Side-chain changes in a minibinder against an MmcQ-like protein

The starting design was a 63-residue minibinder whose two helices lay against an MmcQ-like protein from Actinomycetota. All structures and outcomes described here came from computation rather than experiment.

Target sequence: MTRDLLVQICLEQPEAIEDFPFGEHVSVFKVGGKMFALLPFGSDVVSVTVKCDPGKAESLRQKYSAVRASNFHKKHWNRVFLDGSIPLKEIQEWIEDSYDLVVDNLPKTLRSRLQQEIRDLGD

Starting binder sequence: NDELEEAKEILEILKDFLEDLIEHYRRKPKGSPEGIKLKRIIFHFIRQIIKLEKKIEELEKNQ

The two are predicted to dock like this:
């Protein structure tokens, strides 16, 4: 199903983990201890909440009715509803962009270690 | 600070999830298996939101 596919996309990111810091009814995907995606259970329409630069986040919300803000301060987080109006490939790219944004803001040592592990997996 | 700001962002995200769940629950037939399951999830989110609100209060106190 679509939720399972989103879980797979999140976990395919290097060193991504699934965690439940707010209990079992929302999956929180982390890298380096920082969130890059949230998938709740029980929603009528499957959704994923991803991090995005504020300017781009606002652009996406204006372009797509299925993209909504989760808060109104800084607006770093978009909730994307999988209602069929947005190609899954685009949603996958936004999950990957969220992951990259989070990694780019990790401490240099951890960021460098992640890059080295990616190279080592290429063996 | 960064920890307080992050907690406030998470609180907003959880409240958004809760509002969506409540609306979903209202559309279910009374007493349906799906409605019962959603009600349990809703109460779970309420408890997590209260817990996070208390954490935010503590962080603001220590600022």
């Amino acid at each position: 199903m679509t939720r399972d596919l989103l879980v797979q996309i999140c976990l395919e990111q290097p060193e991504a983990i699934e965690d439940f810091p707010f209990g079992e009814h929302v999956s929180v995907f982390k890298v380096g201890g920082k969130m890059f995606a949230l998938l709740p259970f029980g929603s009528d329409v499957v959704s994923v909440t991803v991090k995005c630069d504020p300017g781009k986040a606002e652009s996406l919300r204006q372009k797509y009715s299925a993209v909504r803000a989760s808060n109104f301060h800084k607006k770093h987080w978009n909730r994307v509803f999988l209602d069929g109006s947005i190609p899954l490939k685009e949603i996958q790219e936004w999950i990957e962009d969220s992951y990259d944004l989070v990694v780019d803001n990790l401490p240099k040592t951890l960021r460098s270690r992640l890059q080295q592990e990616i190279r080592d997996l290429g063996d | 600070n960064d920890e307080l700001e992050e907690a406030k962002e998470i609180l907003e995200i959880l409240k958004d999830f809760l509002e969506d769940l409540i609306e979903h629950y209202r559309r279910k037939p009374k007493g349906s298996p799906e409605g019962i399951k959603l009600k349990r999830i809703i109460f779970h989110f309420i408890r997590q939101i209260i817990k996070l609100e208390k954490k935010i209060e503590e962080l603001e106190k220590n600022q």

The binder's first helix made most of the contacts. Its I13 rested on the target's strand residues L38, T49 and W77, its F17 on V26, L38, P40 and R79, and its I10 and L14 against the target's loop residue F22. Around this hydrophobic patch, binder E9 hydrogen-bonded to target W77, and binder D16 and D20 formed salt bridges with target R79. The second helix ran mainly along the target's F22, G23 and H25. Each trial made one or more changes to the incumbent, the best design so far, and was compared with it.

The predicted outcome of the first trial, I13P, L14H, D16E and F17L, was a large loss of engagement. No reliable bound arrangement emerged. Proline disrupts helices, and the set also altered much of the hydrophobic patch, but the changes could not be judged separately.

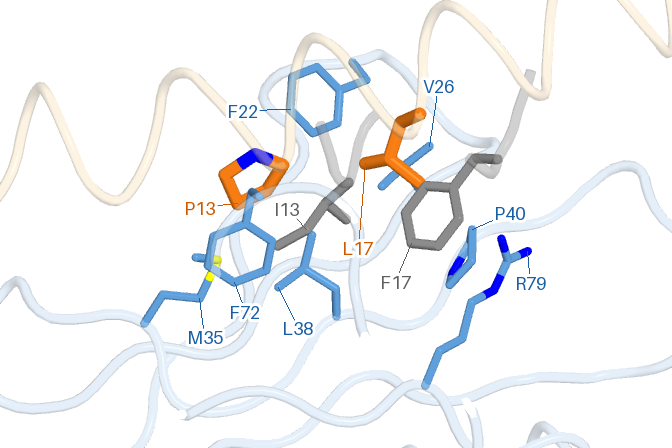
Binder changes F17L and I13P near target F22, L38, P40 and R79, with old side chains in gray, new ones in orange and target residues in blue. Throughout, dashed lines are the polar contacts of just the one model drawn; the text goes by what most predictions agree on, which may be fewer bonds.

D16E alone, in the second trial, was computed to underperform the incumbent by a wide margin. The aspartate had formed a salt bridge with target R79, whereas the longer glutamate hydrogen-bonded to target S70 instead. The charge was the same, so the loss may have reflected where it ended up.

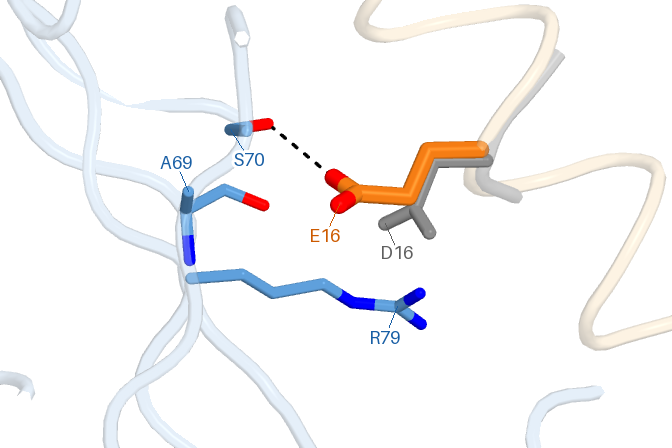
Binder change D16E beside target A69, S70 and R79.

In the third trial, H44S improved predicted binding. The histidine had hydrogen-bonded to the backbone of target F22 and lain against G23 and H25. Serine only grazed H25, while binder Q48 gained contact with target G23. A smaller side chain may have let the second helix settle against this loop. The change was kept.

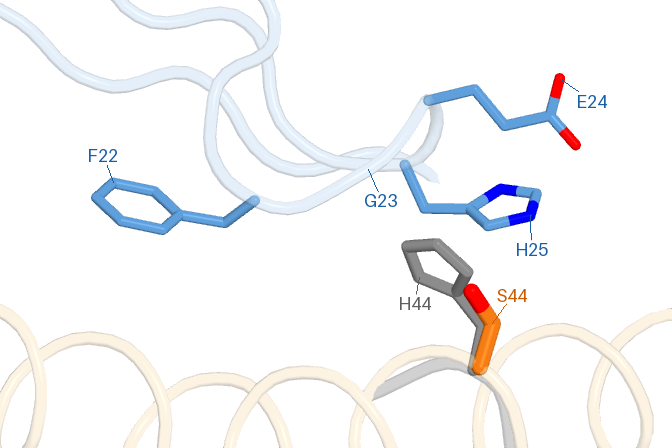
Binder change H44S beside target F22, G23, E24 and H25.

The computed verdict on the fourth trial, E9D, L21F, H24Q and F45Y, was improved binding. The shorter D9 kept the hydrogen bond to target W77 and added one to N71. F21 spread across target P40, G42 and S43, where leucine had met only G42. Q24 bonded to the backbone of target D44 in place of G42, and Y45 to that of target H25, as a tyrosine hydroxyl allows. Although binder D20 lost its hydrogen bond to target S43, all four changes were carried forward, their individual contributions unknown.

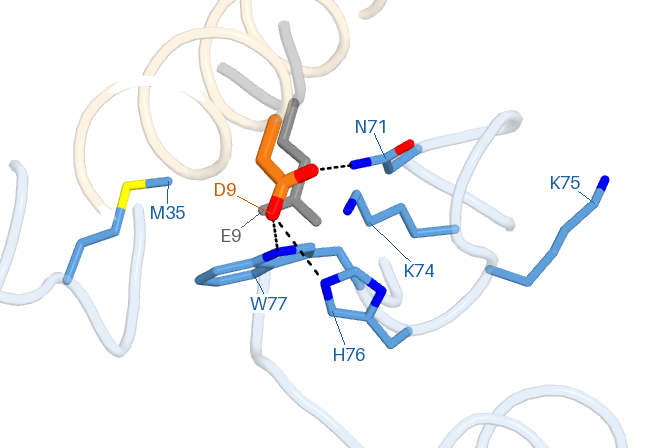
Binder change E9D near target N71, K75 and W77.

With D9Q, E12N and L14W, the fifth trial, interaction was predicted to be strongly disfavoured, and the binder found no dependable placement. The set neutralised the acids facing target N71 and W77 and put a bulky indole where leucine had met target F22. Any of these could have been responsible.

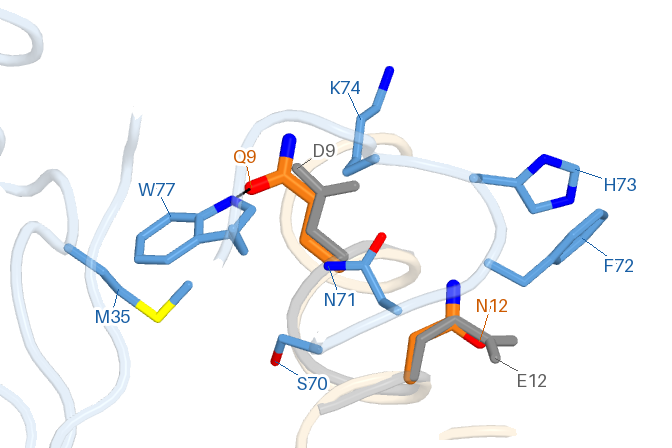
Binder changes D9Q and E12N near target N71, H73 and W77.

When I13T, D20R and Y45E were introduced in the sixth trial, predicted binding was severely impaired, again with no credible complex. Threonine brought a hydroxyl into the hydrophobic patch, arginine replaced an acid paired with target R79, and glutamate removed the aromatic residue beside target H25. Each was a plausible liability.

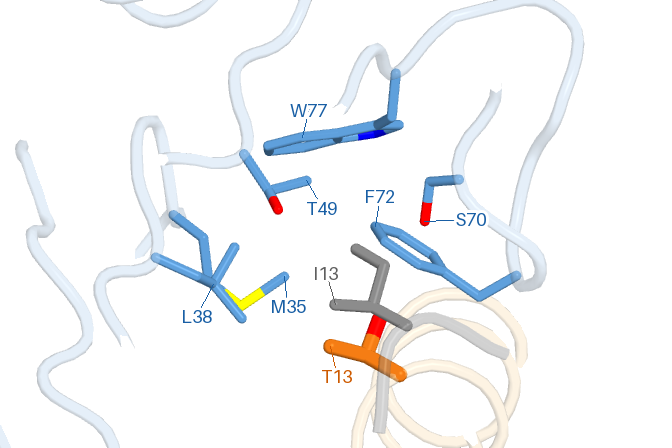
Binder change I13T near target L38, T49, S70 and W77.

The seventh trial, E12D, left predicted engagement about the same. Glutamate had rested on target N71, while aspartate lay against F72 and H73, and binder D9 lost its hydrogen bond to N71. This target loop appeared to accept either arrangement, and the incumbent stayed.

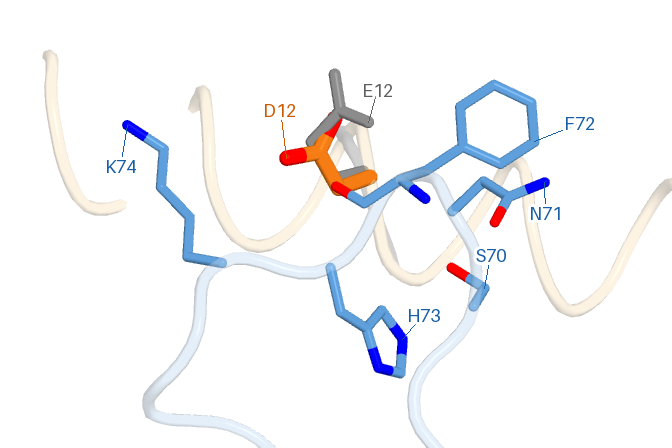
Binder change E12D beside target N71, F72 and H73.

E12Q, in the eighth trial, roughly matched the incumbent in the predictions. Glutamine left target N71 and only brushed S70. Binder E5 lost its salt bridge with target K74 and binder D9 its bond to N71, which suggested that neither these links nor a charge at position 12 was essential.

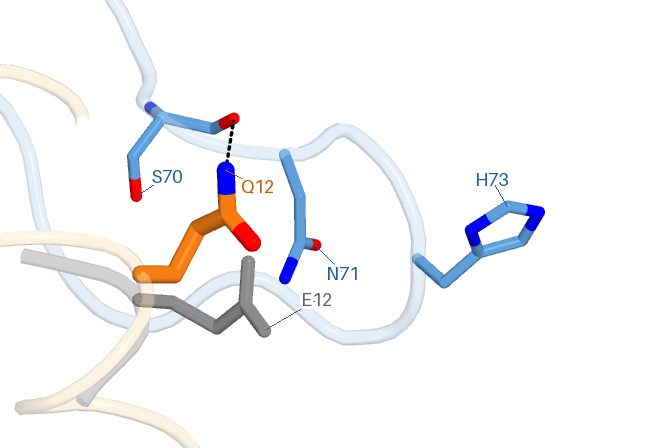
Binder change E12Q beside target S70, N71 and H73.

In the ninth trial, I13S sharply reduced predicted binding. Isoleucine had covered target L38, T49, S70 and W77, but serine scarcely reached L38 and S70, and binder D9 no longer lay against W77. New salt bridges from binder D2 and D9 to target K34 and K74 did not compensate. The likeliest cost was a hydrophobic site left unfilled.

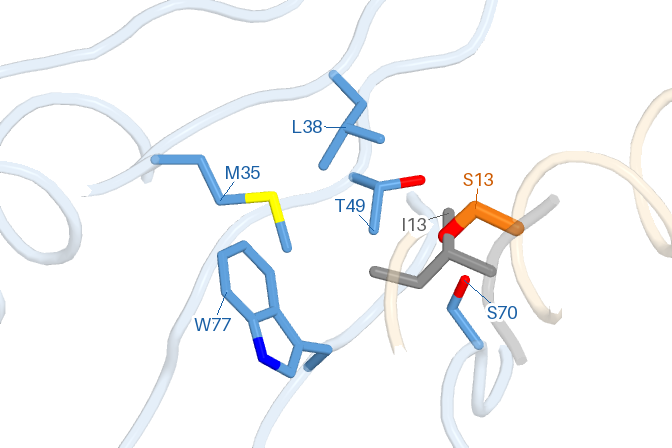
Binder change I13S near target L38, T49, S70 and W77.

For the tenth trial, D9S, F17I and F21M, the modelled verdict was much worse binding. S9 still bonded to target N71 but lost W77. I17 retained target P40 and R79 but missed V26 and L38, which the phenyl ring had reached, and M21 made only glancing contacts. Coverage thinned at every changed position, so none could be singled out.

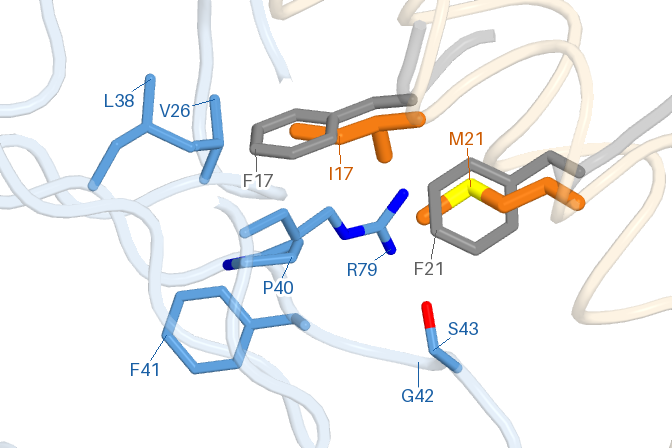
Binder changes F17I and F21M near target V26, L38, P40 and S43.

Under I10W, E12K, F21M and K28R, the eleventh trial, interaction was expected to be heavily disfavoured. Tryptophan added target P21, V26 and V28 to isoleucine's partners, K12 stayed on target N71, and R28 formed a salt bridge with target D44. However, M21 made little contact, and binder D9 lost its bond to N71 and its packing on target W77. The large indole may have displaced the helix, though it was not tested alone.

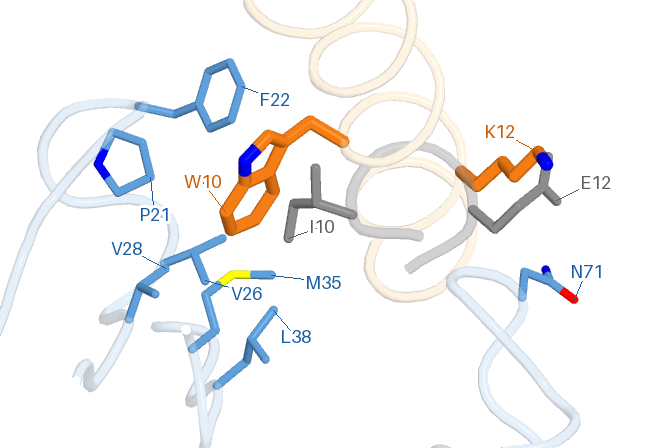
Binder changes I10W and E12K near target P21, F22, V28 and N71.

When D16E was introduced into the updated incumbent in the twelfth trial, predicted binding was essentially unchanged. This time glutamate hydrogen-bonded to target S70 while keeping the salt bridge with R79. The contrast with the second trial suggested that the bridge mattered more than the length of the acid, and that the surrounding sequence influenced whether it formed. Aspartate was retained.

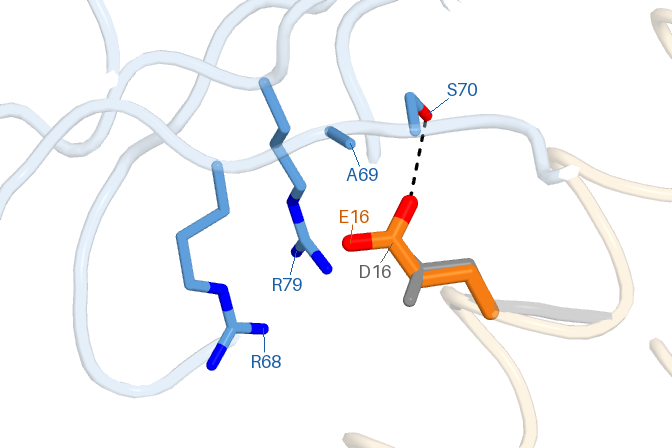
Binder change D16E beside target R68, S70 and R79.

The thirteenth trial, I10K, I13T and I41V, brought a large predicted loss of engagement and no trustworthy bound structure. Lysine placed a charge where isoleucine had met target F22, M35 and L38, threonine made position 13 more polar, and valine shortened the side chain facing target H25. Polarity in the hydrophobic patch was a likely but unproven cause.

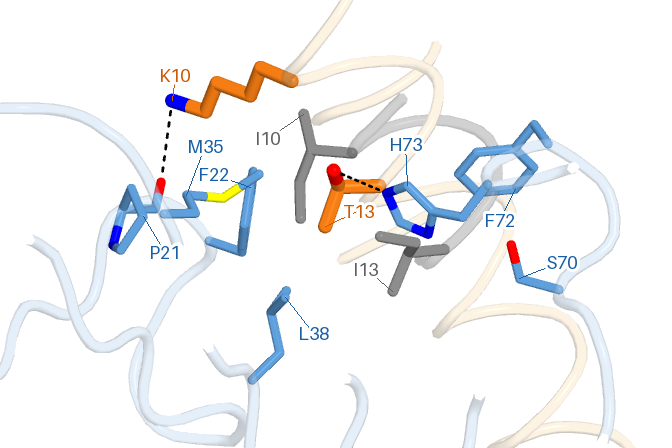
Binder changes I13T and I10K near target F22, M35, L38 and S70.

E12L, Q24L and Q48M, in the fourteenth trial, were computed to fall far below the incumbent. L12 moved to target F72 and H73, and M48 added target H25 to its contact with F22. Leucine at position 24 could not reproduce glutamine's hydrogen bond to the backbone of target D44, and binder D9 again stopped packing on target W77. These losses may have outweighed the new nonpolar contacts.

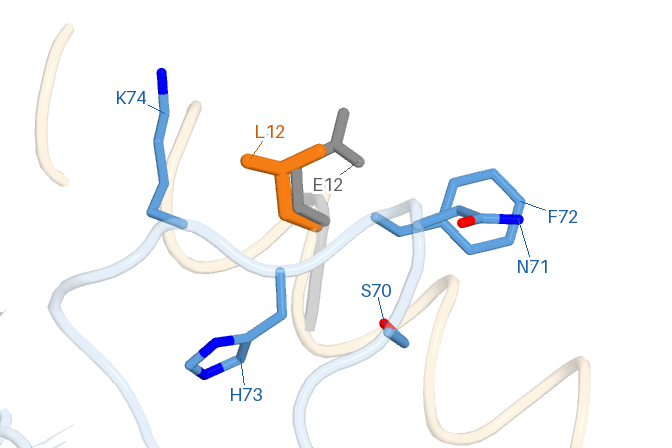
Binder change E12L beside target N71, F72 and H73.

In the fifteenth trial, I13L reduced predicted binding. Leucine kept target L38 and W77 but missed T49 and S70, and binder D9 ceased to rest on W77. Since the two side chains are isomers, the site appeared to prefer isoleucine's branching as well as its hydrophobicity. The loss was smaller than with serine.

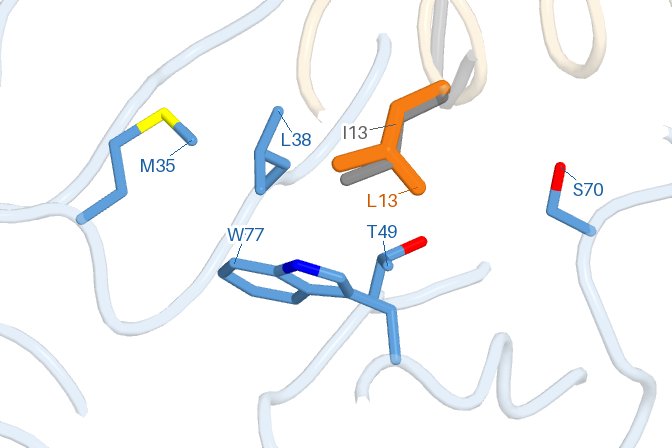
Binder change I13L near target L38, T49, S70 and W77.

The predicted verdict on I10V, the sixteenth trial, was improved binding. Valine kept target F22 and M35 and gave up L38. The contacts alone did not explain the gain, though a shorter side chain may have eased a tight fit. This variant became the incumbent.

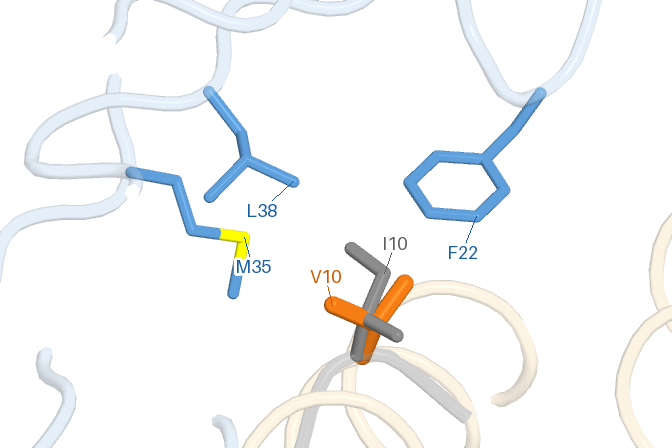
Binder change I10V beside target F22, M35 and L38.

Under N62Q, the seventeenth trial, the modelled interaction was practically unaffected. Neither amide, near the end of the second helix, made lasting contact with the target, and the change was not kept.

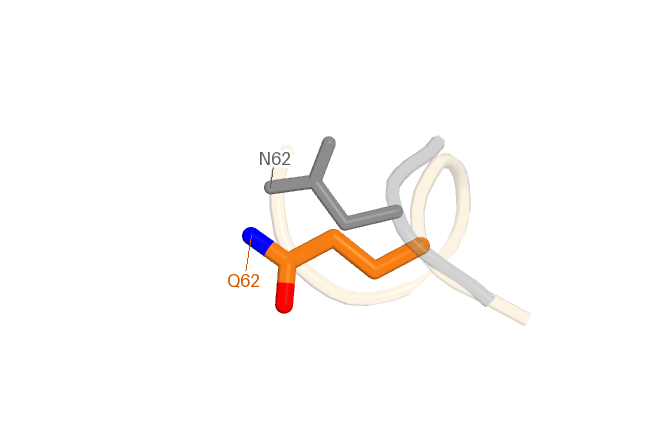
Binder change N62Q, with no target residue close enough to be drawn.

When K8E, V10A and E19R were introduced in the eighteenth trial, predicted binding improved. Alanine still touched target F22 and M35, and binder E6 gained contact with target K34. Positions 8 and 19 had no consistent target contact before or after. The result fitted a preference for a small residue at position 10, although the charge reversals could have acted indirectly. All three were kept.

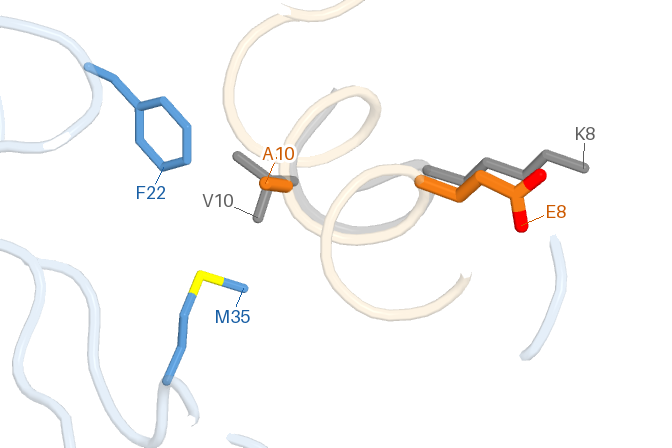
Binder changes V10A and K8E, with target F22 and M35.

The outcome of D20S, the nineteenth trial, was no appreciable change in predicted engagement. Serine gave up the salt bridge and barely reached target R79, while binder F17 gained contact with target T49. This bridge seemed dispensable, perhaps because binder D16 could also pair with R79. The incumbent stayed.

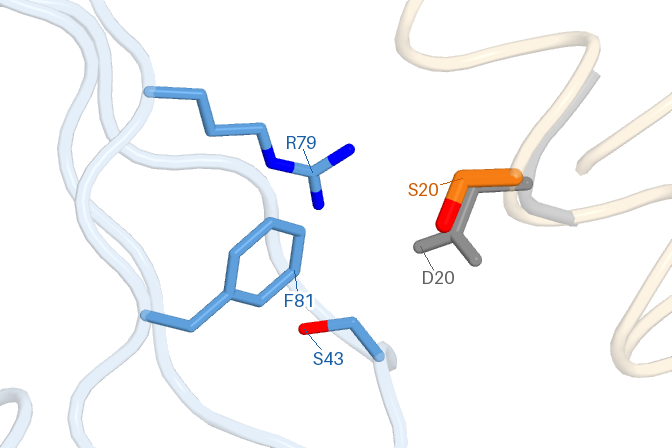
Binder change D20S near target S43, R79 and F81.

The best design was therefore that of the eighteenth trial, which differed from the start by K8E, E9D, I10A, E19R, L21F, H24Q, H44S and F45Y. It was predicted to bind far better than the starting design, through a confidently modelled interface.

Final binder sequence: NDELEEAEDALEILKDFLRDFIEQYRRKPKGSPEGIKLKRIIFSYIRQIIKLEKKIEELEKNQ

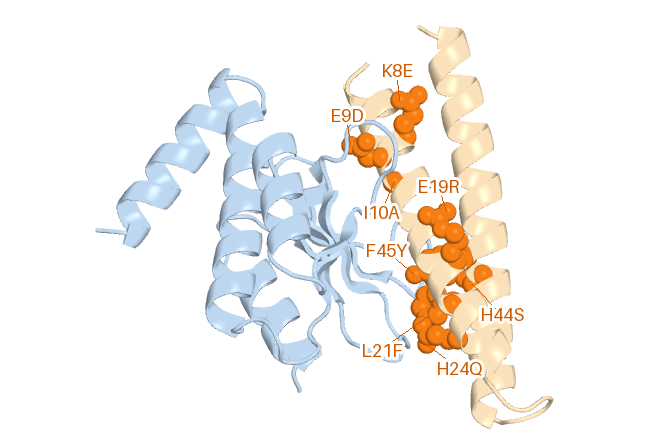
The final complex, with the target in pale blue, the binder in pale orange and side chains that differ from the start as orange spheres.

Overall, the predictions favoured a first helix with closely fitted hydrophobic residues. The clearest preference was for isoleucine at binder position 13, over target L38, T49 and W77, together with a small nonpolar residue at position 10, against target F22 and M35. Leucine at 14 and phenylalanine at 17 and 21 extended this surface, although the evidence for them came only from combined changes.

Around that core, the predictions favoured an acid at binder position 16 that reached target R79, and serine over histidine at binder position 44. Binder D9 against target W77, and binder Q24 and Y45 bonded to the backbone of target D44 and H25, were supported as part of a group. Positions 12, 20 and 62 tolerated the single changes tried. The predictions argued against shrinking or reshaping position 13 and, less directly, against bulk or charge at position 10. Extra contacts at the margins did not make up for a disturbed core.